# A nanobody against a Eubacteriales nucleotidyltransferase domain-containing protein

Target sequence: MEFDEVILLEKIIEYIKQKYNPLSIILYGSYANGTNNLNSDFDALVISYDHEQFHDTSFVNDIQLDVFVYPASYFDGEFDCNNLY

Starting nanobody: QVQLVETGGGLVQPGGSLRLSCAASGFTFSKRNMGWARQVPGKGLEWVSYIYTNGNAYYQDSVKGRFTISRDNAKSTVYLQMNSLKPEDTAVYYCATVLPLSRRRLFLLSWGQGTQVTVSS

The predicted pose of the binder on its target:
């Protein structure tokens, strides 16, 4: 990972932290397994303490977000990745 | 506590129709995305359809054009109208609270006991 890519990821994470007050940020897709390139969407599930459900497709520093936000109140205190279909 | 109760399953001939219903309680139904998943004999669970709180609906390719999901927030009920049924639709159908994600993926958070649908001559 180039130094510039580290800075870009930090900016995306800061954007998410500032906007959504996350309990958890769960990456998947190319950024989770390291196969991302300049055209890859940033795929994440954001579990928020206080934000209503939302699908964020904004650009942050020329990276397309594909971020799904859900309130923590939807979960019974447990998250099980095996229920992904 | 979330409770989901599916009804409306049964035996039907190919080309027939069934309407599944799901009665929901224990949560604010109008604020939750809902869906249907099915377990085909000898296979794992697969999502069938889901519907956002605003009524926007999505379908797995194998059922698109044949199945229609709908919701009635006043009755806390989700429906699945299944038309032009095929033997391949034979499965236990589950109603669920769901979280849509990118790439046509779906988290299932809570689901009911299911209702059997059998499509056979």
């Amino acid at each position: 990972m180039e130094f510039d890519e580290v800075i870009l990821l930090e900016k995306i994470i800061e954007y998410i932290k500032q906007k959504y007050n996350p309990l958890s940020i769960i990456l998947y897709g190319s950024y989770a397994n390291g196969t991302n390139n300049l055209n890859s969407d940033f795929d994440a599930l954001v579990i928020s303490y206080d934000h209503e459900q939302f699908h964020d497709t904004s650009f942050v520093n020329d990276i397309q977000l594909d971020v799904f936000v859900y309130p923590a109140s939807y979960f019974d205190g447990e998250f099980d990745c095996n229920n992904l279909y | 506590q979330v409770q989901l109760v599916e009804t409306g399953g049964g035996l039907v001939q190919p080309g027939g129709s069934l309407r599944l219903s799901c009665a929901a309680s224990g949560f604010t139904f109008s604020k939750r995305n809902m869906g249907w998943a099915r377990q085909v004999p000898g296979k794992g669970l697969e999502w069938v359809s889901y519907i956002y709180t605003n009524g926007n609906a999505y379908y797995q390719d194998s059922v698109k054009g044949r199945f229609t999901i709908s919701r009635d927030n006043a009755k806390s009920t989700v429906y699945l109208q299944m038309n032009s049924l095929k033997p391949e639709d034979t499965a236990v159908y589950y109603c669920a609270t769901v979280l849509p994600l990118s790439r046509r993926r779906l988290f299932l958070l809570s689901w009911g006991q299911g209702t059997q649908v059998t499509v056979s001559s």

The site on this nucleotidyltransferase domain-containing protein spanned a loop bearing Tyr28 and Gly29, strands bearing Asp43, Leu45, Asp66, Phe68 and Tyr70, and an aromatic-rich stretch from Tyr74 to Tyr85. The binder met it mainly through CDR3, while CDR1 reached the target's Gln53 and Tyr74. Numbering runs sequentially along each chain, with no antibody scheme.

All structures and binding effects here were computed, and none was measured. Each step was made from, and compared with, the best design so far.

## The Tyr74 patch and the Asp43 region

Step 1 introduced Arg32→Leu/Leu99→Trp. Both original binder residues lay against the target's Tyr74, and Leu99 also touched Tyr70 and Phe75. The predicted verdict was strongly destabilizing for binding. No reliable pose emerged; tryptophan may have been too large for this aromatic patch, although the loss of Arg32 could also have mattered.

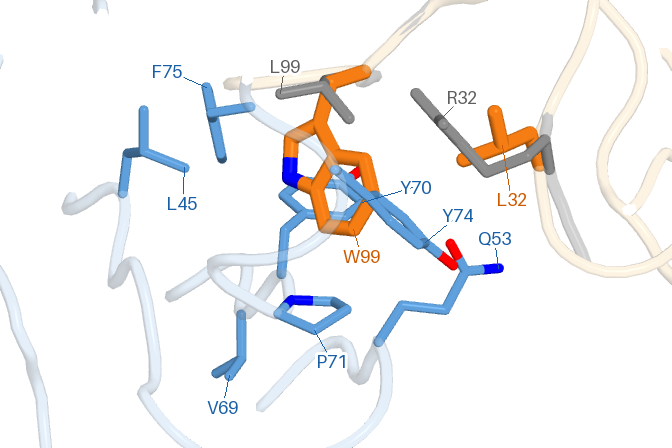
Arg32→Leu/Leu99→Trp laid onto the earlier pose near Tyr70, Tyr74 and Phe75, with old side chains gray, new ones orange and target residues blue. Throughout, dashed lines are the polar contacts of just the one model drawn; some don't hold up in repeat predictions, and the text doesn't count them.

Step 2 made Arg103→Gly/Arg105→Met. Arg103 touched the target's Gly29 and formed a salt bridge with Asp43, while Arg105 rested on Leu84 and Tyr85. Were the binder to take on this pair, the expected result would be a large loss of binding. The complex could not be modelled with confidence. Glycine had no side chain to offer Asp43 and may also have loosened the loop.

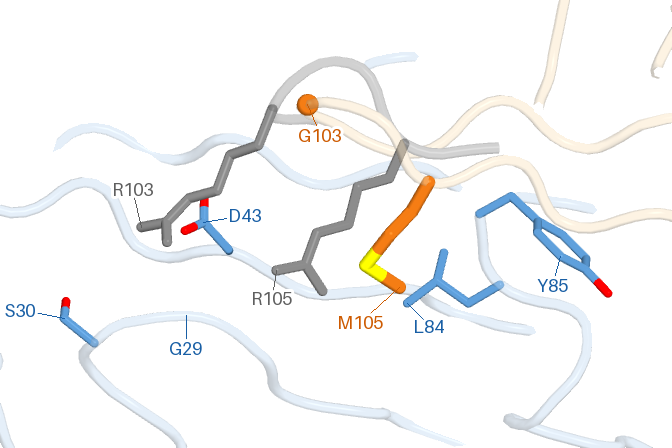
Arg103→Gly/Arg105→Met on the earlier pose, near target Gly29, Asp43, Leu84 and Tyr85.

In step 3, Ser102→Asp/Arg103→His replaced a serine hydrogen-bonded to the target's Tyr28 and the arginine paired with Asp43. The substitutions rendered the binder far less potent in predicted binding. Its placement became uncertain, plausibly because a negative charge arrived near the target's Asp43 and Asp66 just as a positive one left.

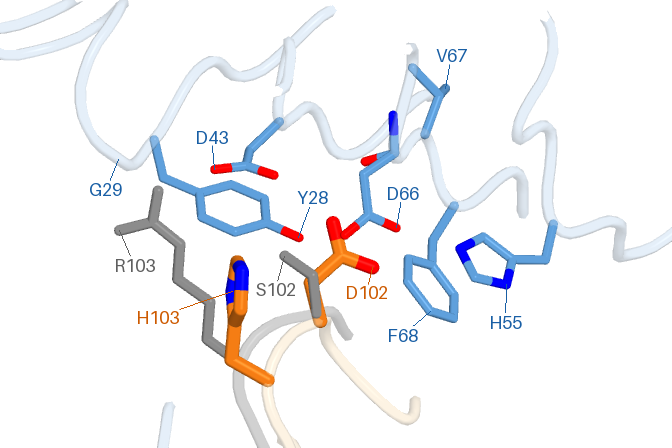
Ser102→Asp/Arg103→His on the earlier pose, near target Tyr28, Asp43 and Asp66.

## CDR2 and the target's Gln53

Step 4 introduced Tyr52→Val/Thr53→Ser. Both original binder residues only grazed the target's Gln53, and Tyr52 also brushed Phe68. The computed verdict was stabilizing for binding. Ser53 now hydrogen-bonded to Gln53, Val52 stayed marginal, and the binder's Arg103 gained packing against Asp43. Smaller side chains may have let the hydroxyl approach its partner, though neither substitution was tested alone. Both were carried forward.

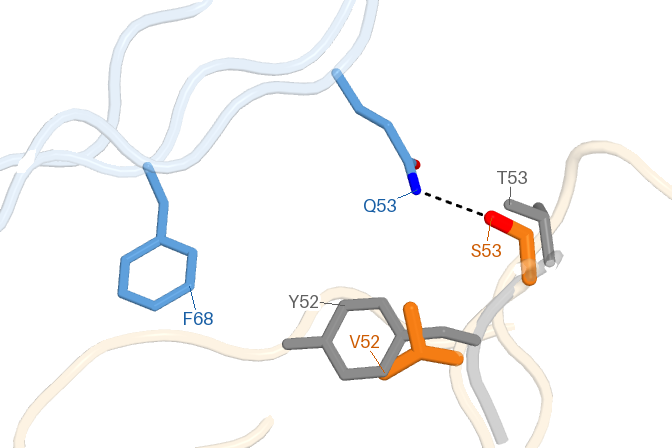
Tyr52→Val/Thr53→Ser beside target Gln53 and Phe68.

## The CDR3 leucines

Step 5 made Leu99→Phe/Leu108→Phe. Leu99 sat among the target's Tyr70, Tyr74 and Phe75, while Leu108 lay on Tyr85 and shared a backbone hydrogen bond with Asn83. With these substitutions, the predicted result was a large loss of binding. No dependable pose was found. Rigid rings may have fitted poorly where branched leucines had nestled against the target's aromatics.

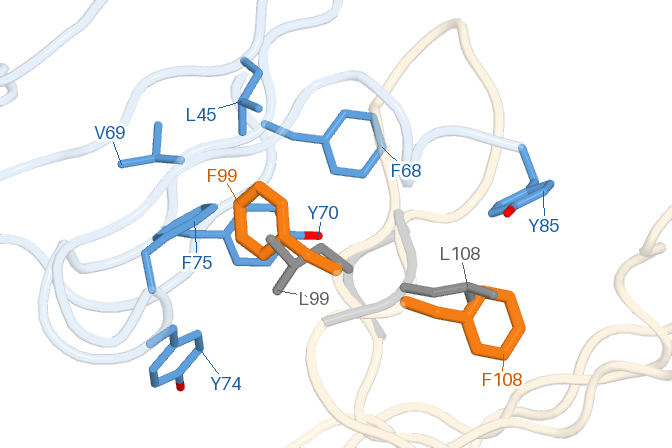
Leu99→Phe/Leu108→Phe on the earlier pose, near target Tyr70, Tyr74, Phe75 and Tyr85.

Step 6, Leu108→Tyr/Leu109→Trp, changed the leucine beside the target's Asn83 and Tyr85 and its neighbor against Tyr74 and Phe75. The pair was predicted to make the binder much less potent at binding. The arrangement of the complex was unresolved, and the added bulk may have disturbed the backbone pairing with Asn83.

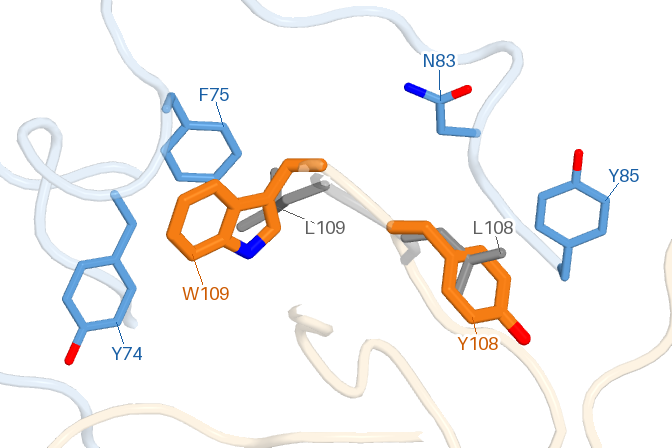
Leu108→Tyr/Leu109→Trp on the earlier pose, near target Tyr74, Phe75, Asn83 and Tyr85.

## Polar contacts at Asp43 and Gln53

Step 7 introduced Asn54→Asp/Arg103→Asn. The binder's Asn54 had no steady partner, whereas Arg103 lay against the target's Tyr28, Gly29 and Asp43. The modelled verdict was about neutral for binding. Asp54 likewise made no lasting contact, and Asn103 hydrogen-bonded to Asp43. This suggested that a neutral donor could stand in for the positive charge. Neither substitution was kept.

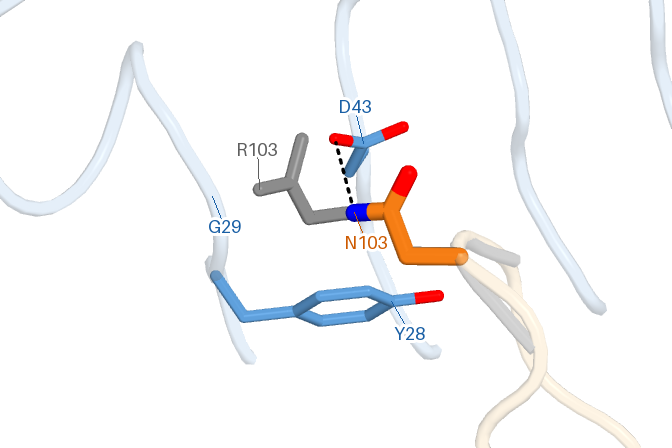
Arg103→Asn beside target Tyr28, Gly29 and Asp43.

In step 8, Arg32→Ala/Asn33→Asp altered the CDR1 residues that leaned on the target's Tyr74 and hydrogen-bonded to Gln53, respectively. Were the binder to adopt both, a large loss of binding would be expected. The variant could not be placed reliably. Alanine probably fell short of Tyr74, and aspartate, unlike asparagine, could not donate a side-chain hydrogen bond.

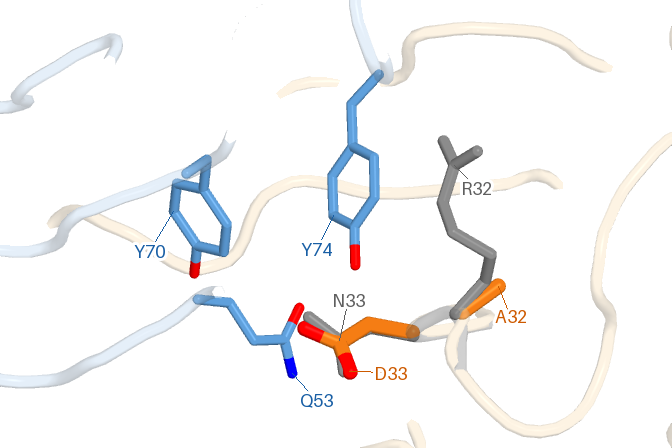
Arg32→Ala/Asn33→Asp on the earlier pose, near target Gln53, Tyr70 and Tyr74.

## The surface from Tyr70 to Leu84

Step 9 made Val52→Met/Phe107→Trp. Val52 scarcely reached the target's Gln53, but Phe107 was surrounded by Phe79, Asp80, Cys81, Asn83 and Leu84. The substitutions rendered the binder less potent in predicted binding. The pose was doubtful; the double ring may have overfilled this niche, or methionine may have crowded CDR2.

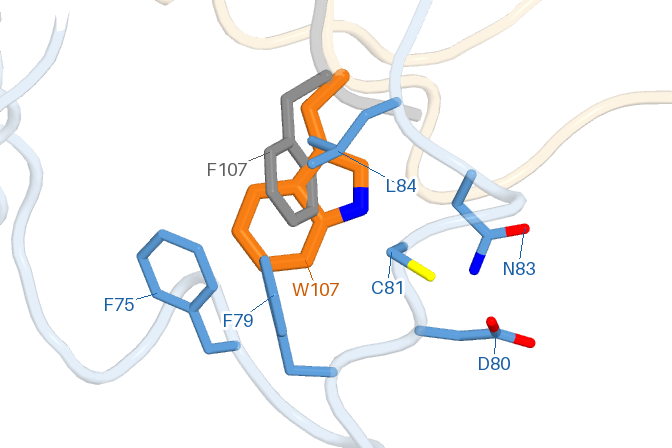
Phe107→Trp among target Phe79, Asp80, Cys81, Asn83 and Leu84.

Step 10 introduced Leu99→Tyr/Leu109→Val. Both leucines touched the target's Tyr74 and Phe75, and Leu99 also met Tyr70. The predicted verdict was strongly destabilizing for binding. No trustworthy complex resulted, as with the other aromatics tried at position 99. Crowding there was a plausible cause, though the shorter valine may also have lost contact.

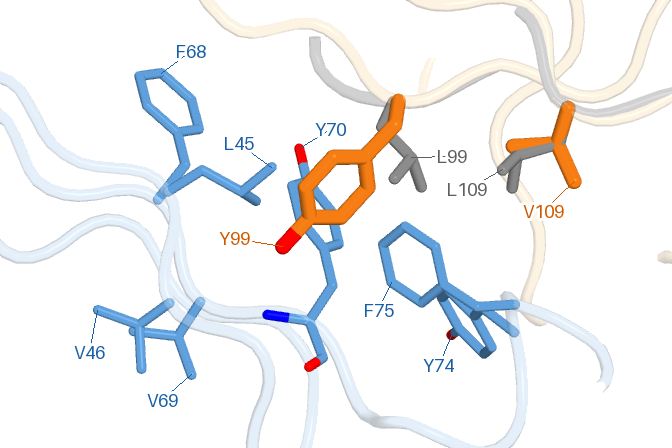
Leu99→Tyr/Leu109→Val on the earlier pose, near target Tyr70, Tyr74 and Phe75.

## Around Asp43 and Asp80

Step 11 made Arg103→Tyr/Phe107→Tyr. Arg103 lay along the target's Tyr28, Gly29 and Asp43, and Phe107 occupied the niche between Phe79 and Leu84. With this pair, the computed result was a large improvement in binding. Tyr103 kept the arginine's neighbors and hydrogen-bonded to Asp43. Tyr107 exchanged contact with Cys81 for Phe75 and hydrogen-bonded to the backbone of Asp80.

Nearby, the binder's Leu101 shifted from Tyr28 to Leu84, and Ser102 moved a hydrogen bond from Asp43 to Asp66. Each tyrosine appeared to combine ring packing with a well-placed hydroxyl, but their separate shares were unknown. Both were carried forward.

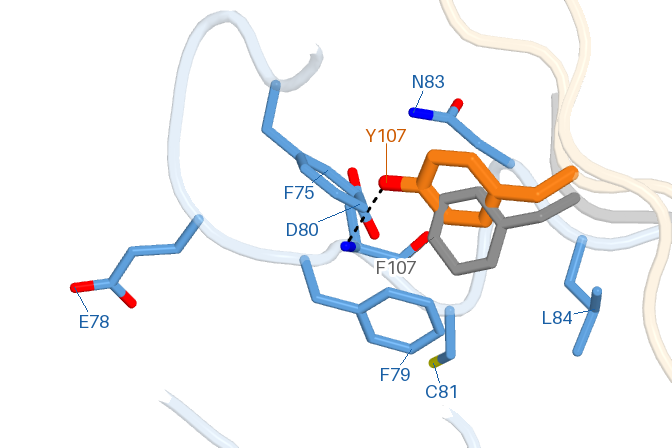
Phe107→Tyr among target Phe75, Phe79, Asp80, Asn83 and Leu84.

Step 12, Tyr103→Ser/Tyr107→Phe, replaced the residues bonded to the target's Asp43 and Asp80. It was predicted to leave the binder far less potent at binding. Ser103 held no steady contact. Phe107 stayed in the niche, touching the target's Leu45 and Cys81, but lost Phe75 and the bond to Asp80. The binder's Leu99 also left Tyr74. Serine was probably too short to reach Asp43, and phenylalanine lacked the bonding hydroxyl.

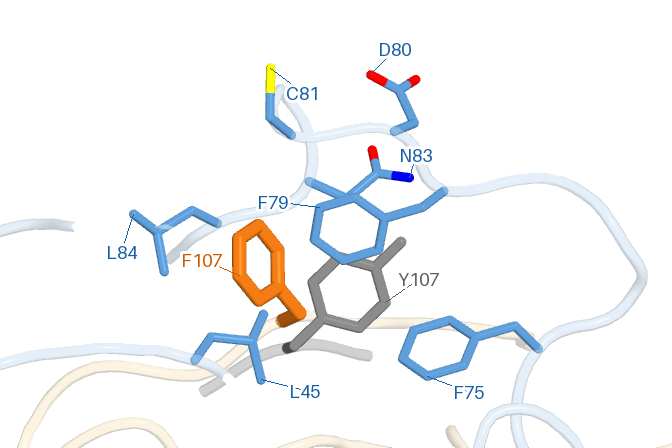
Tyr107→Phe among target Leu45, Phe79, Asp80, Cys81 and Leu84.

## The contacts with Tyr28 and Tyr85

Step 13 introduced Ser102→Tyr/Leu106→Tyr. Ser102 hydrogen-bonded to the target's Tyr28 and Asp66, while Leu106 paired backbone to backbone with Tyr85. The modelled verdict was strongly destabilizing for binding. The binder found no convincing position. A ring at 102 probably could not fit where the small serine had made its bonds.

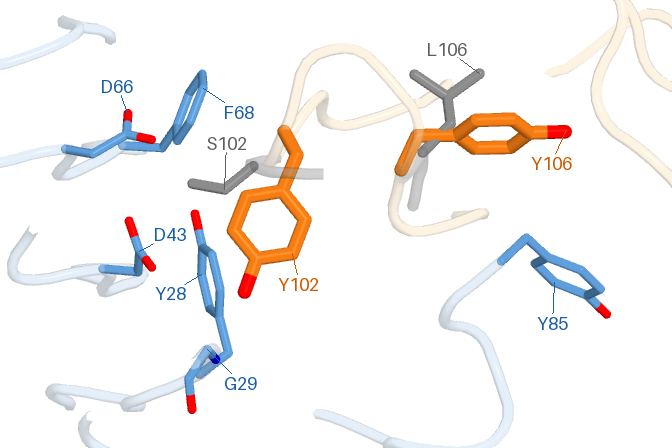
Ser102→Tyr/Leu106→Tyr near target Tyr28, Asp66 and Tyr85.

In step 14, Asn33→Leu/Leu106→Trp changed a hydrogen-bond partner of the target's Gln53 and the residue paired with Tyr85. Were the binder to take on both, the predicted result would be a large loss of binding. The pose was again uncertain. Leucine could not replace the amide's hydrogen bond, while the backbone contact at 106 did not explain any effect of tryptophan.

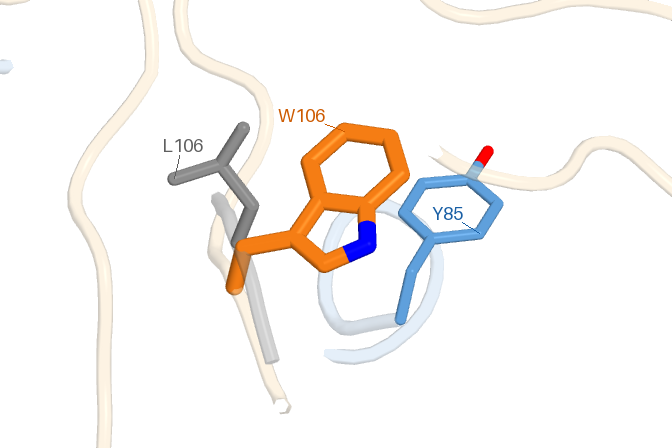
Leu106→Trp beside target Tyr85.

Step 15 made Leu101→Ile/Leu109→Pro. Leu101 rested on the target's Leu45, Phe68 and Leu84, and Leu109 on Tyr74 and Phe75. The pair rendered the binder far less potent in computed binding. Ile101 kept Leu45 and Leu84 and gained a backbone hydrogen bond to Tyr28, but lost Phe68. Pro109 only skimmed Tyr74 and Asn83. The binder's Ser102 lost its bonds to Tyr28, and its framework Trp47 left Tyr85. Earlier side-chain branching and proline's constrained backbone may together have reshaped the loop.

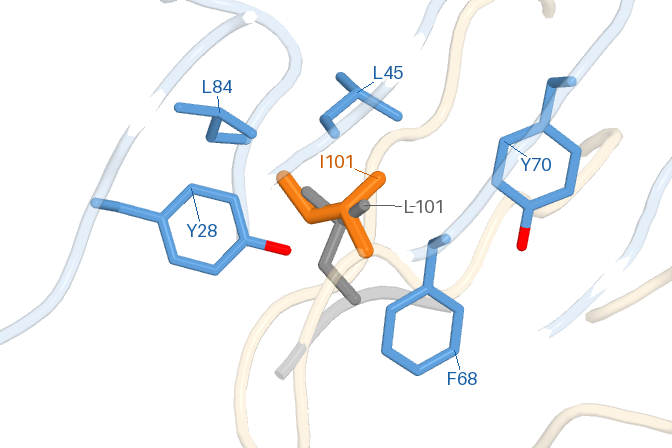
Leu101→Ile among target Tyr28, Leu45, Phe68 and Leu84.

Step 16 introduced Arg32→His/Ser102→Arg. Arg32 lay against the target's Tyr74, and Ser102 bridged Tyr28 and Asp66. The predicted verdict was strongly destabilizing for binding. No reliable pose was obtained. Despite the nearby acidic residues, arginine may simply have been too long for the serine's place, and histidine may have covered Tyr74 less well.

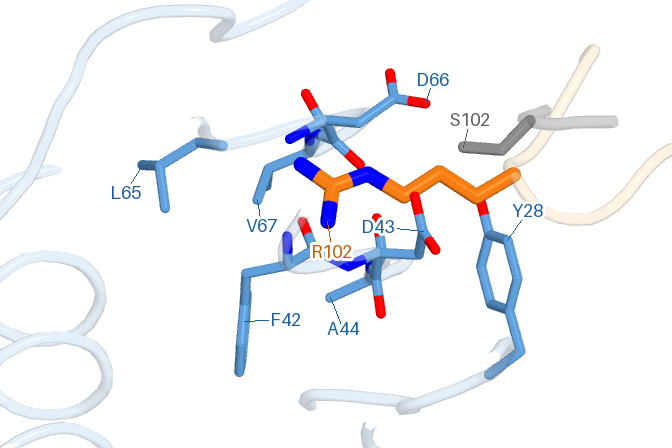
Ser102→Arg on the earlier pose, near target Tyr28, Asp43 and Asp66.

## The complex and its preferences

The overall best design came from step 11 and carried Tyr52→Val/Thr53→Ser/Arg103→Tyr/Phe107→Tyr. It was predicted to bind far better than the starting nanobody, with moderate confidence in the interface.

Final sequence: QVQLVETGGGLVQPGGSLRLSCAASGFTFSKRNMGWARQVPGKGLEWVSYIVSNGNAYYQDSVKGRFTISRDNAKSTVYLQMNSLKPEDTAVYYCATVLPLSYRRLYLLSWGQGTQVTVSS

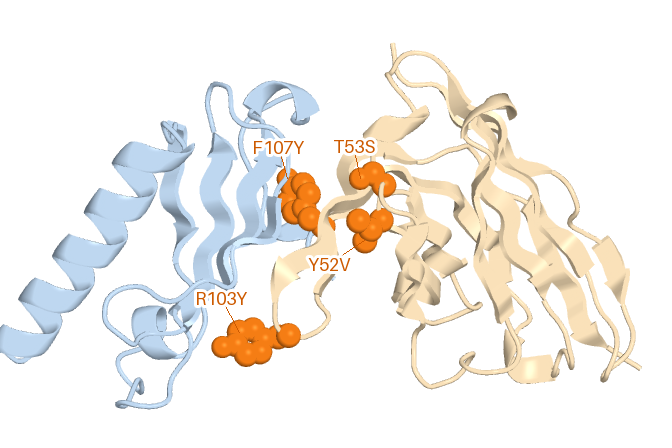
The whole final complex, with the target pale blue, the binder pale orange and side chains that differ from the start as orange spheres.

The predictions favored an interface carried by CDR3. Tyrosines at binder positions 103 and 107 supplied both packing and hydrogen bonds, to the target's Asp43 and the Asp80 backbone respectively. A positive charge at 103 appeared unnecessary. Position 102 favored a small, neutral hydroxyl side chain between Tyr28 and Asp66. Leucines at 99, 101 and 109 suited the target's hydrophobic surface, and those at 106 and 108 paired their backbones with Tyr85 and Asn83.

Outside CDR3, the models favored keeping Arg32 against the target's Tyr74, and Asn33 and Ser53 as polar partners for Gln53, with a compact valine at 52.

The predictions argued against aromatics at binder positions 99, 106, 108 and 109, bulk or charge at 102, glycine or serine at 103, tryptophan at 107, and proline at 109. Because every substitution was made as part of a pair, these preferences remain inferences about the individual positions.